A cysteine, set in a loop between a serine and a proline, marked the site on the target, a TusA family sulfurtransferase from Campylobacteraceae. Beside it, helices offered a nonpolar patch edged with charged side chains.

Target sequence: MISVDAIGLSCPEPVIRIKNAIDTGEKEIEIKVSVGAAVENTQRMAKSQGYALVSKEESNGVVTLRFEKP

Starting minibinder, 78 residues: MSKQDYFDFAEDLFKEAFKESGGSKRIFLTMAAKIVLLLYTMMKEDPDMSDEEADELITFIARDPITLYVRLIDELNQ

The two are predicted to dock like this:
Amino acid sequence: MISVDAIGLSCPEPVIRIKNAIDTGEKEIEIKVSVGAAVENTQRMAKSQGYALVSKEESNGVVTLRFEKP
Amino acid sequence: MSKQDYFDFAEDLFKEAFKESGGSKRIFLTMAAKIVLLLYTMMKEDPDMSDEEADELITFIARDPITLYVRLIDELNQ
């Protein structure tokens, strides 16, 4: 699993960072983003690349998303 | 992804970039350039997209970052 820190980053950096993680070929990806549009936009990126959201947890203004590619 | 999927993703990303830029042209155009590059990279890697289709679509998406900025500023003033 690869873990990505995108907390506090402005558009489009969170999407770029999950794309870079996807490009490594890892089947399991975790990304942390600040609450806001990055939550939806990183999910759209992951879905476009064949990943499924397996968990979404929010704590203290940070959303942790976990994705898996079947 | 379909051509419409790319266009819709671009529009959402540009709108969010404008919002986060606080209306600053310099900041918005910096973000927009990154969005265009990201989307073009995705298109060139997309097995459903030929090189010709990718070049055509990205030209359409990237055509008017400044015109898009002006439109969004106008929407704020409504």

Every structure and every change in binding described here was computed, and none was measured.

In the starting model, binder helix 1 ran past target Arg44, Asn41 and Ala37 to Ser10 and Cys11 in the loop. Helix 2 covered target Pro12, Glu13, Val15, Ile16, Lys19 and Met45. Each design put mutations into the running best, which at first was the starting binder.

Design 1 carried L38I and E45A, in helix 2. Leu38 had rested on target Val15, Ile16, Lys19 and Met45, while Glu45 had formed a salt bridge with Lys19, close to the like-charged Asp23. Note: the pair was expected to weaken the complex. Ile38 lost Val15, and Ala45 only grazed target Gln49. Branching nearer the backbone may have suited the patch less well, or the missing salt bridge may have been the cost.

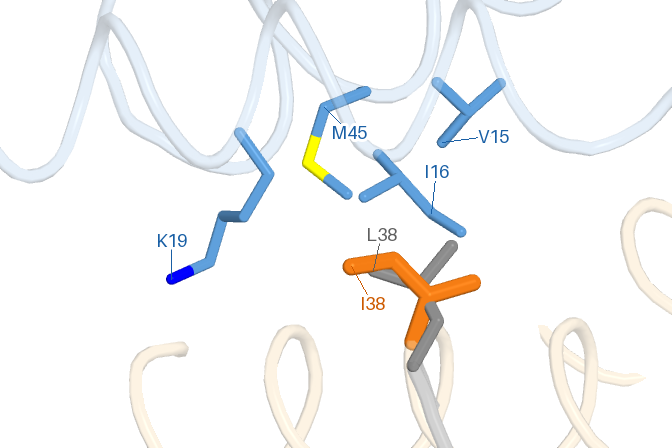
L38I, with the old side chain in gray, the new one in orange, and target Val15, Ile16, Lys19 and Met45 in blue. These views use one predicted model apiece and draw its polar contacts as dashes; the text follows the consensus of the predictions, so the two can differ.

Design 2 combined M1Q, L13F, E20Q and L38F. On the target, Met1 had touched Ser48, Leu13 had met Cys11 and Asn41, and Leu38 had covered the nonpolar patch. Binder Glu20 had lain against Ser10 and Cys11, hydrogen bonding to the cysteine's backbone. Given these mutations, the variant was expected to fall far short of the running best in binding. Gln20 and Phe38 kept the old partners, Gln1 bonded to the Ser48 backbone, and Phe13 traded Cys11 for Val15. Two added rings may have crowded the interface.

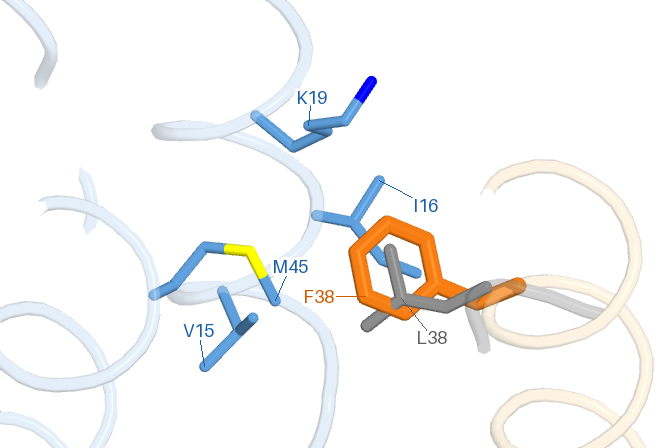
L38F with target Val15, Ile16, Lys19 and Met45.

Design 3 made F9L and E20F, in helix 1. Phe9 had leaned on target Asn41 and Arg44, and Glu20 had held the cysteine loop. The change was predicted to hurt binding badly. No reliable placement on the target emerged. Leucine lacks the broad face of a ring, and a phenylalanine side chain cannot replace the hydrogen bond, so either mutation could have been responsible.

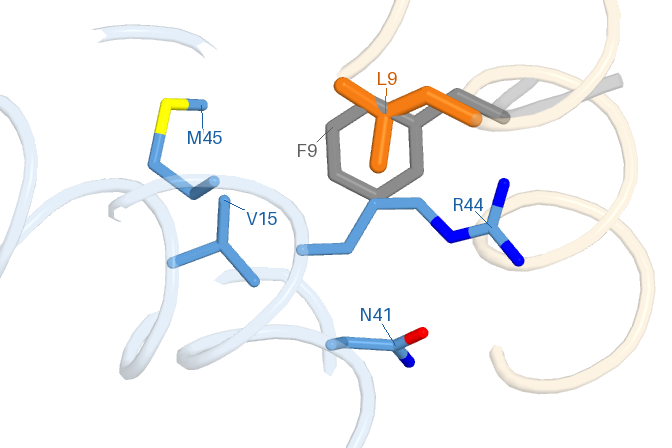
F9L with target Val15, Asn41, Arg44 and Met45.

Design 4 altered the same two contacts with F9W and E20R. When binding was assessed, this variant was modelled to bind less strongly than the running best. Trp9 reached target Val15, Arg44 and Met45 and hydrogen bonded to Asn41, while Arg20 kept only Ser10. Losing the bond to Cys11 perhaps outweighed anything the larger ring offered.

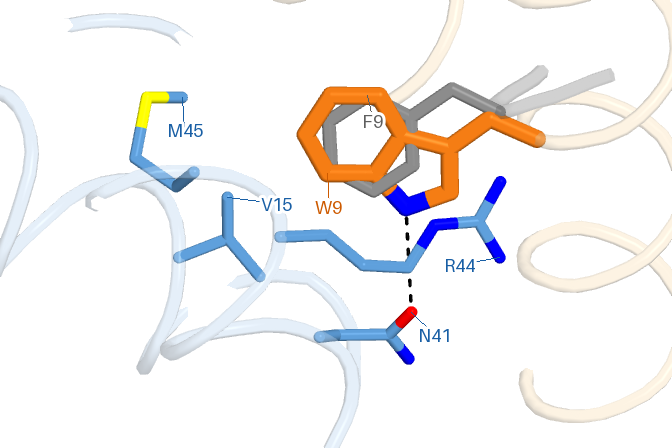
F9W with target Val15, Asn41, Arg44 and Met45.

Design 5 introduced F60K and D64H in helix 3, where neither Phe60 nor Asp64 had been in lasting contact with the target. The computed binding call was a gain, and this became the running best. Lys60 and His64 also stayed clear of the target, so the contacts did not explain the result.

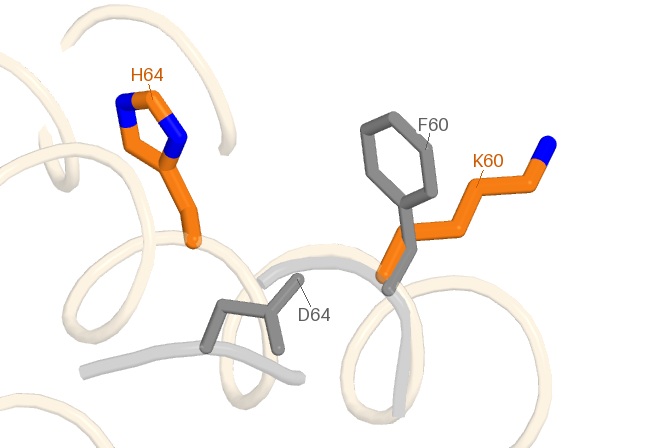
F60K and D64H, with no target residue near enough to draw.

Design 6 put D8G, E16D, A17W and E20L into helix 1. Asp8 had brushed target Arg44, and Ala17 had brushed Cys11. Glu16 had sat against target Cys11 and Ala37, and Glu20 had bonded to the loop. Against the target, the variant was predicted to perform far worse than the running best. Its position on the target was uncertain. A helix loosened by glycine, a shorter acid, a bulky tryptophan and a lost hydrogen bond were all plausible causes.

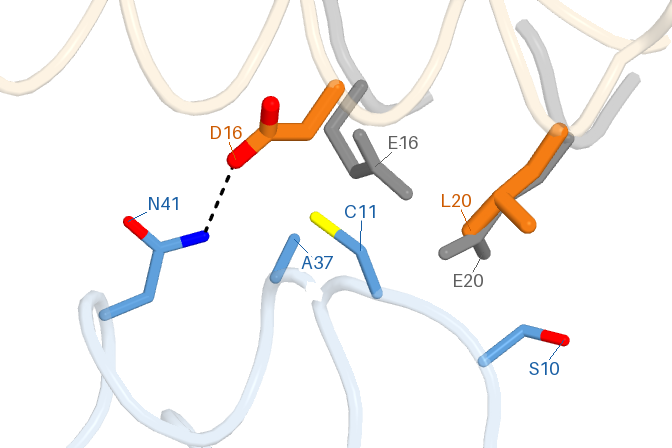
E20L and E16D with target Ser10, Cys11, Ala37 and Asn41.

Design 7 paired F9N with L13F. In the running best, Phe9 had covered target Asn41, Arg44 and Met45, and Leu13 had touched Cys11 and Asn41. Note: these mutations were expected to weaken the complex greatly. Asn9 merely skimmed target Ser48, while Phe13 left Cys11 and lay on Val15, Asn41 and Met45. A ring one helical turn along apparently could not stand in for the original pair.

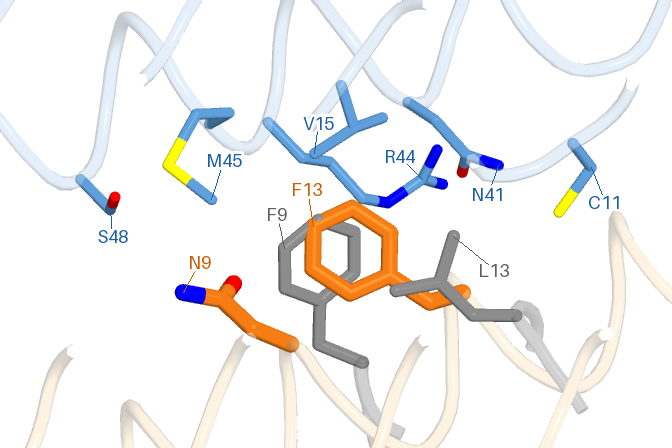
L13F and F9N with target Cys11, Val15, Asn41, Arg44, Met45 and Ser48.

Design 8 carried E20Q and T67N. Glu20 had engaged target Ser10 and Cys11, whereas Thr67 in helix 3 had no regular target partner. Given this pair, the variant was expected to roughly equal the running best in binding, and it was not kept. Gln20 preserved both contacts and the backbone hydrogen bond. This suggested that the position needed length and polarity more than negative charge, and that the loss in design 2 came from its other mutations.

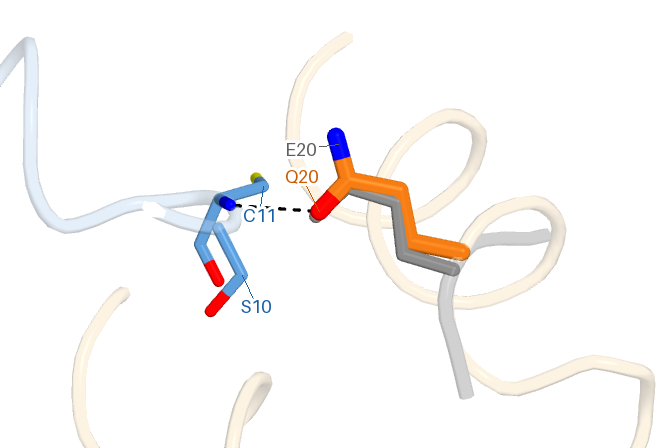
E20Q with target Ser10 and Cys11.

Design 9 made D12T and E20A. Asp12 had formed a salt bridge with target Arg44, and Glu20 had bonded to the Cys11 backbone. The change was predicted to hurt binding severely. The complex could not be modelled with confidence. Threonine has no charge and alanine no polar tip, so helix 1 probably lost two polar anchors at once.

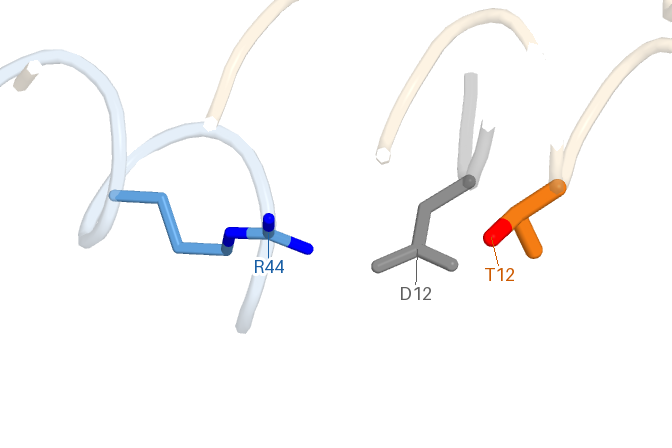
D12T with target Arg44, the variant laid onto the earlier design's pose.

Design 10 introduced S24N in a binder loop and R71K in helix 3. Neither Ser24 nor Arg71 had touched the target consistently. On assessment, the variant was modelled to bind about as strongly as the running best, which stayed in place. The new residues found no steady partners either, as seemed reasonable for mild substitutions outside the interface.

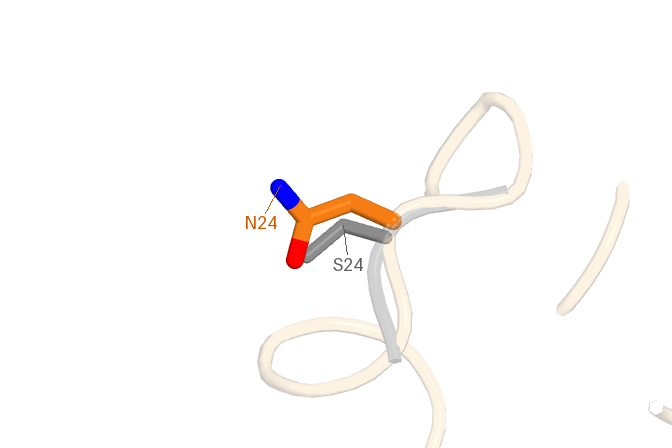
S24N, with no target residue within drawing range.

Design 11 carried D5E in helix 1 and E75K in helix 3. Asp5 and Glu75 had both lacked a stable target contact. The predicted binding call was a gain, so both mutations joined F60K and D64H in the running best. Neither Glu5 nor Lys75 engaged the target steadily, leaving the gain unexplained by contacts.

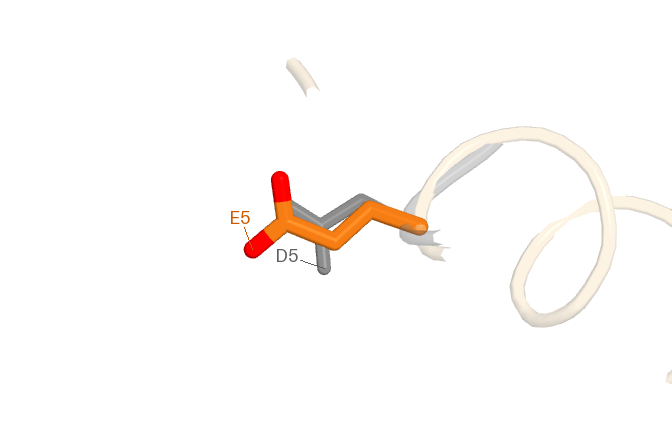
D5E, with no target residue close enough to show.

Design 12 paired A17D with K34E. Ala17 had lightly touched target Cys11, while Lys34 in helix 2 had rested on Pro12 and formed a salt bridge with Glu13. Against the target, the variant was expected to perform much worse than the running best. No dependable bound arrangement was found. Glu34 would likely have repelled target Glu13, and Asp17 may have pushed a charge into a tight space by the loop.

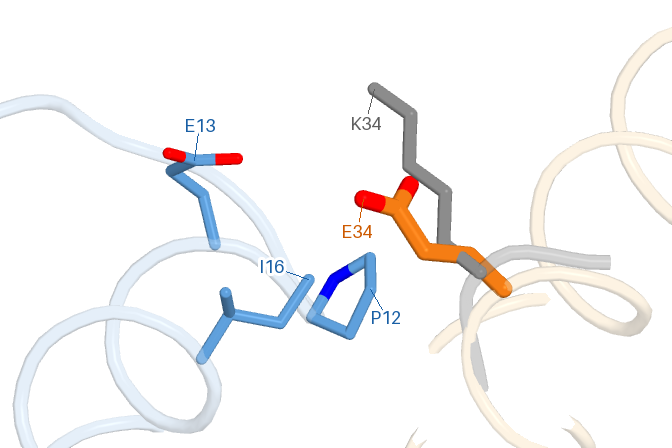
K34E with target Pro12, Glu13 and Ile16.

Design 13 combined L13I with A17D. Leu13 had contacted target Cys11 and Asn41, with Ala17 just reaching Cys11. Note: the combination was expected to weaken the complex sharply. Ile13 retained only Asn41, and Asp17 grazed target Cys11, Pro12 and Asn41. Binder Glu20 left Ser10 and gained a bond to the backbone of target Ala37, hinting that helix 1 had shifted against the loop.

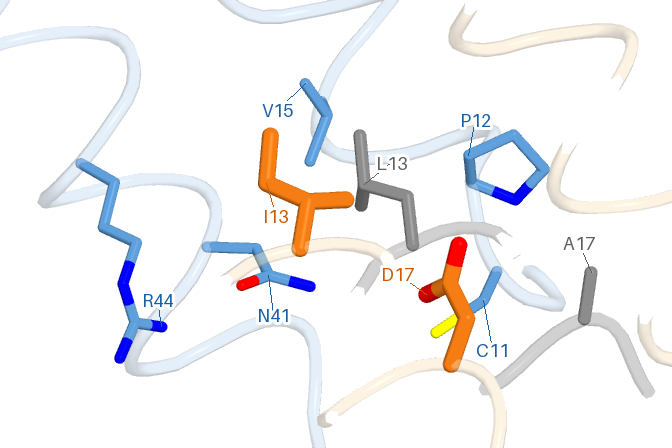
L13I and A17D with target Cys11, Pro12, Val15, Asn41 and Arg44.

Design 14 made L13M, E16I, A17K and M31Q. Leu13 and Glu16 had pressed on target Cys11, and on Asn41 and Ala37 respectively, while Ala17 and helix 2's Met31 had skimmed the loop. The change was predicted to hurt binding heavily. Met13 and Ile16 kept only Cys11, Lys17 bonded to its backbone, and Gln31 had no steady partner. Binder Glu20 lost the loop altogether, while the binder's N-terminal end picked up contacts with target Lys47 and Ser48. The lysine may have displaced Glu20, though its effect was not isolated.

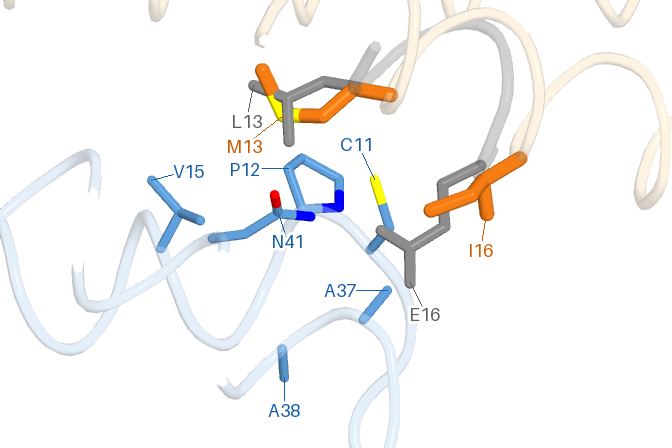
E16I and L13M with target Cys11, Pro12, Val15, Ala37, Ala38 and Asn41.

Design 15 reversed two charges with E16K and E20K. Glu16 had met target Cys11 and Ala37, and Glu20 had met Ser10 and Cys11. When assessed, the variant was modelled to bind far less strongly than the running best. It settled into no convincing pose. Lysine cannot accept a hydrogen bond as glutamate or glutamine can, which may have undone the hold on the loop.

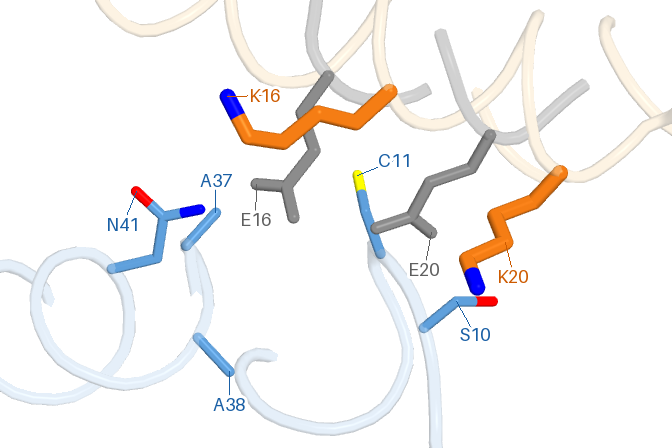
E16K and E20K with target Ser10, Cys11, Ala37, Ala38 and Asn41.

Design 16 carried D8P and A17M. Asp8 and Ala17 had made only glancing contact with target Arg44 and Cys11, respectively. The computed binding call was essentially no change, and the running best stood. Met17 settled against target Cys11 and Pro12, but binder Leu38 lost Val15 and Met45. Gains and losses may have cancelled, and a flexible, uncharged side chain seemed to fit at position 17.

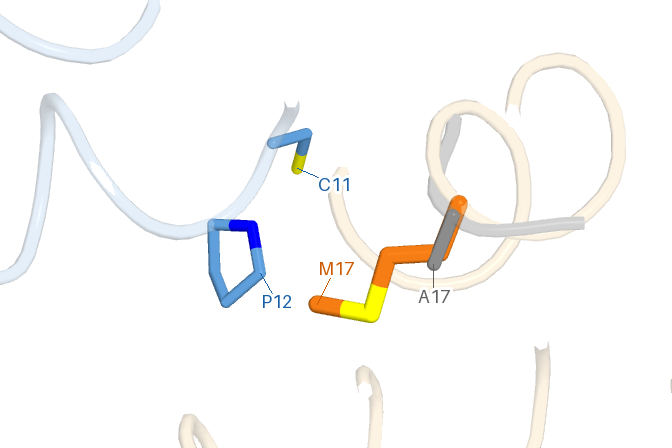
A17M with target Cys11 and Pro12.

Design 17 combined E11R, E16Q, T30N and M31Q. Binder Glu11 and Thr30 had no persistent target contacts, Glu16 had touched target Cys11 and Ala37, and Met31 had brushed Ser10, Cys11 and Pro12. Against the target, the variant was predicted to perform better than the running best, and all four mutations were carried forward. Gln31 hydrogen bonded to the Cys11 backbone and lay on Pro12, Gln16 kept the old partners, and Arg11 and Asn30 stayed unengaged. Binder Glu20 gave up its packing against Cys11 but kept its hydrogen bond. The extra bond or the reduced negative charge might have helped, but no single mutation could be credited.

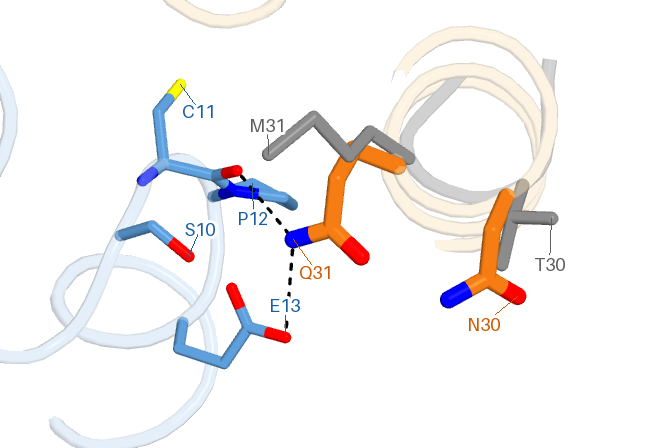
M31Q and T30N with target Ser10, Cys11, Pro12 and Glu13.

Design 18 made Q16E, K34W, I35L and L38V. Gln16 had touched target Cys11 and Ala37. In helix 2, Lys34 and Ile35 had rested on target Pro12, the lysine also pairing with Glu13, and Leu38 had covered the nonpolar patch. Note: the set was expected to weaken the complex greatly. No trustworthy pose resulted. Removing the salt bridge while reshaping two nonpolar contacts probably spoiled the fit of helix 2.

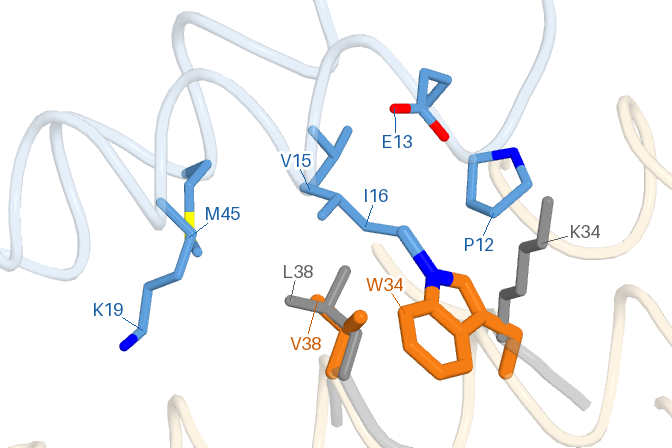
L38V and K34W with target Pro12, Glu13, Val15, Ile16, Lys19 and Met45.

Design 19 paired D12E with Q31M. Asp12 had bridged to target Arg44, and Gln31 had held the Cys11 backbone and Pro12. Given these mutations, the variant was expected to about match the running best in binding, and it was not adopted. Glu12 only grazed target Asn41 and Arg44, Met31 skimmed the loop, and binder Glu20 regained its packing on Cys11. Neither the salt bridge nor the Gln31 bond therefore seemed indispensable.

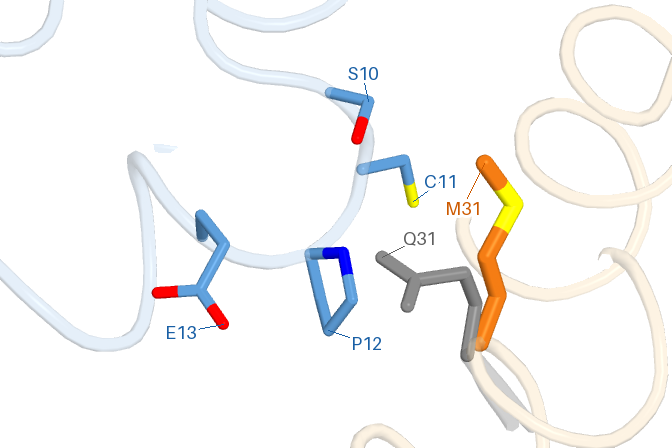
Q31M with target Ser10, Cys11, Pro12 and Glu13.

The best overall was design 17, carrying D5E, E11R, E16Q, T30N, M31Q, F60K, D64H and E75K. It was predicted to bind far better than the starting binder, with a confidently modelled interface.

Final sequence: MSKQEYFDFARDLFKQAFKESGGSKRIFLNQAAKIVLLLYTMMKEDPDMSDEEADELITKIARHPITLYVRLIDKLNQ

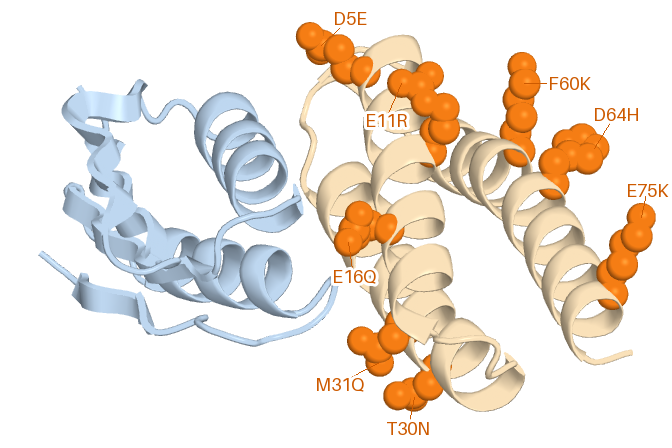
The whole final complex, with the target in pale blue, the binder in pale orange, and side chains that differ from the start as orange spheres.

On binder helix 1, the predictions favored phenylalanine at position 9, against target Val15, Asn41, Arg44 and Met45, and leucine at 13, between Cys11 and Asn41. Around the cysteine they favored glutamine or glutamate at binder positions 16 and 20, the latter position bonding to the loop backbone. On helix 2 they favored Lys34 opposite target Glu13, Ile35 on Pro12, Leu38 and Met42 on the nonpolar patch, and Glu45 beside Lys19. Binder Asp12 and Gln31 added polar contacts but appeared replaceable. Every predicted gain left the central nonpolar residues alone and made the binder less negative, largely outside the interface, although charge was never isolated as the cause.

Because mutations always came in groups, the cautions were inferences too. The predictions disfavored designs that shrank binder Phe9, reshaped Leu13 or Leu38, replaced Lys34, placed a charge or tryptophan at position 17, or gave position 20 a nonpolar or positively charged side chain.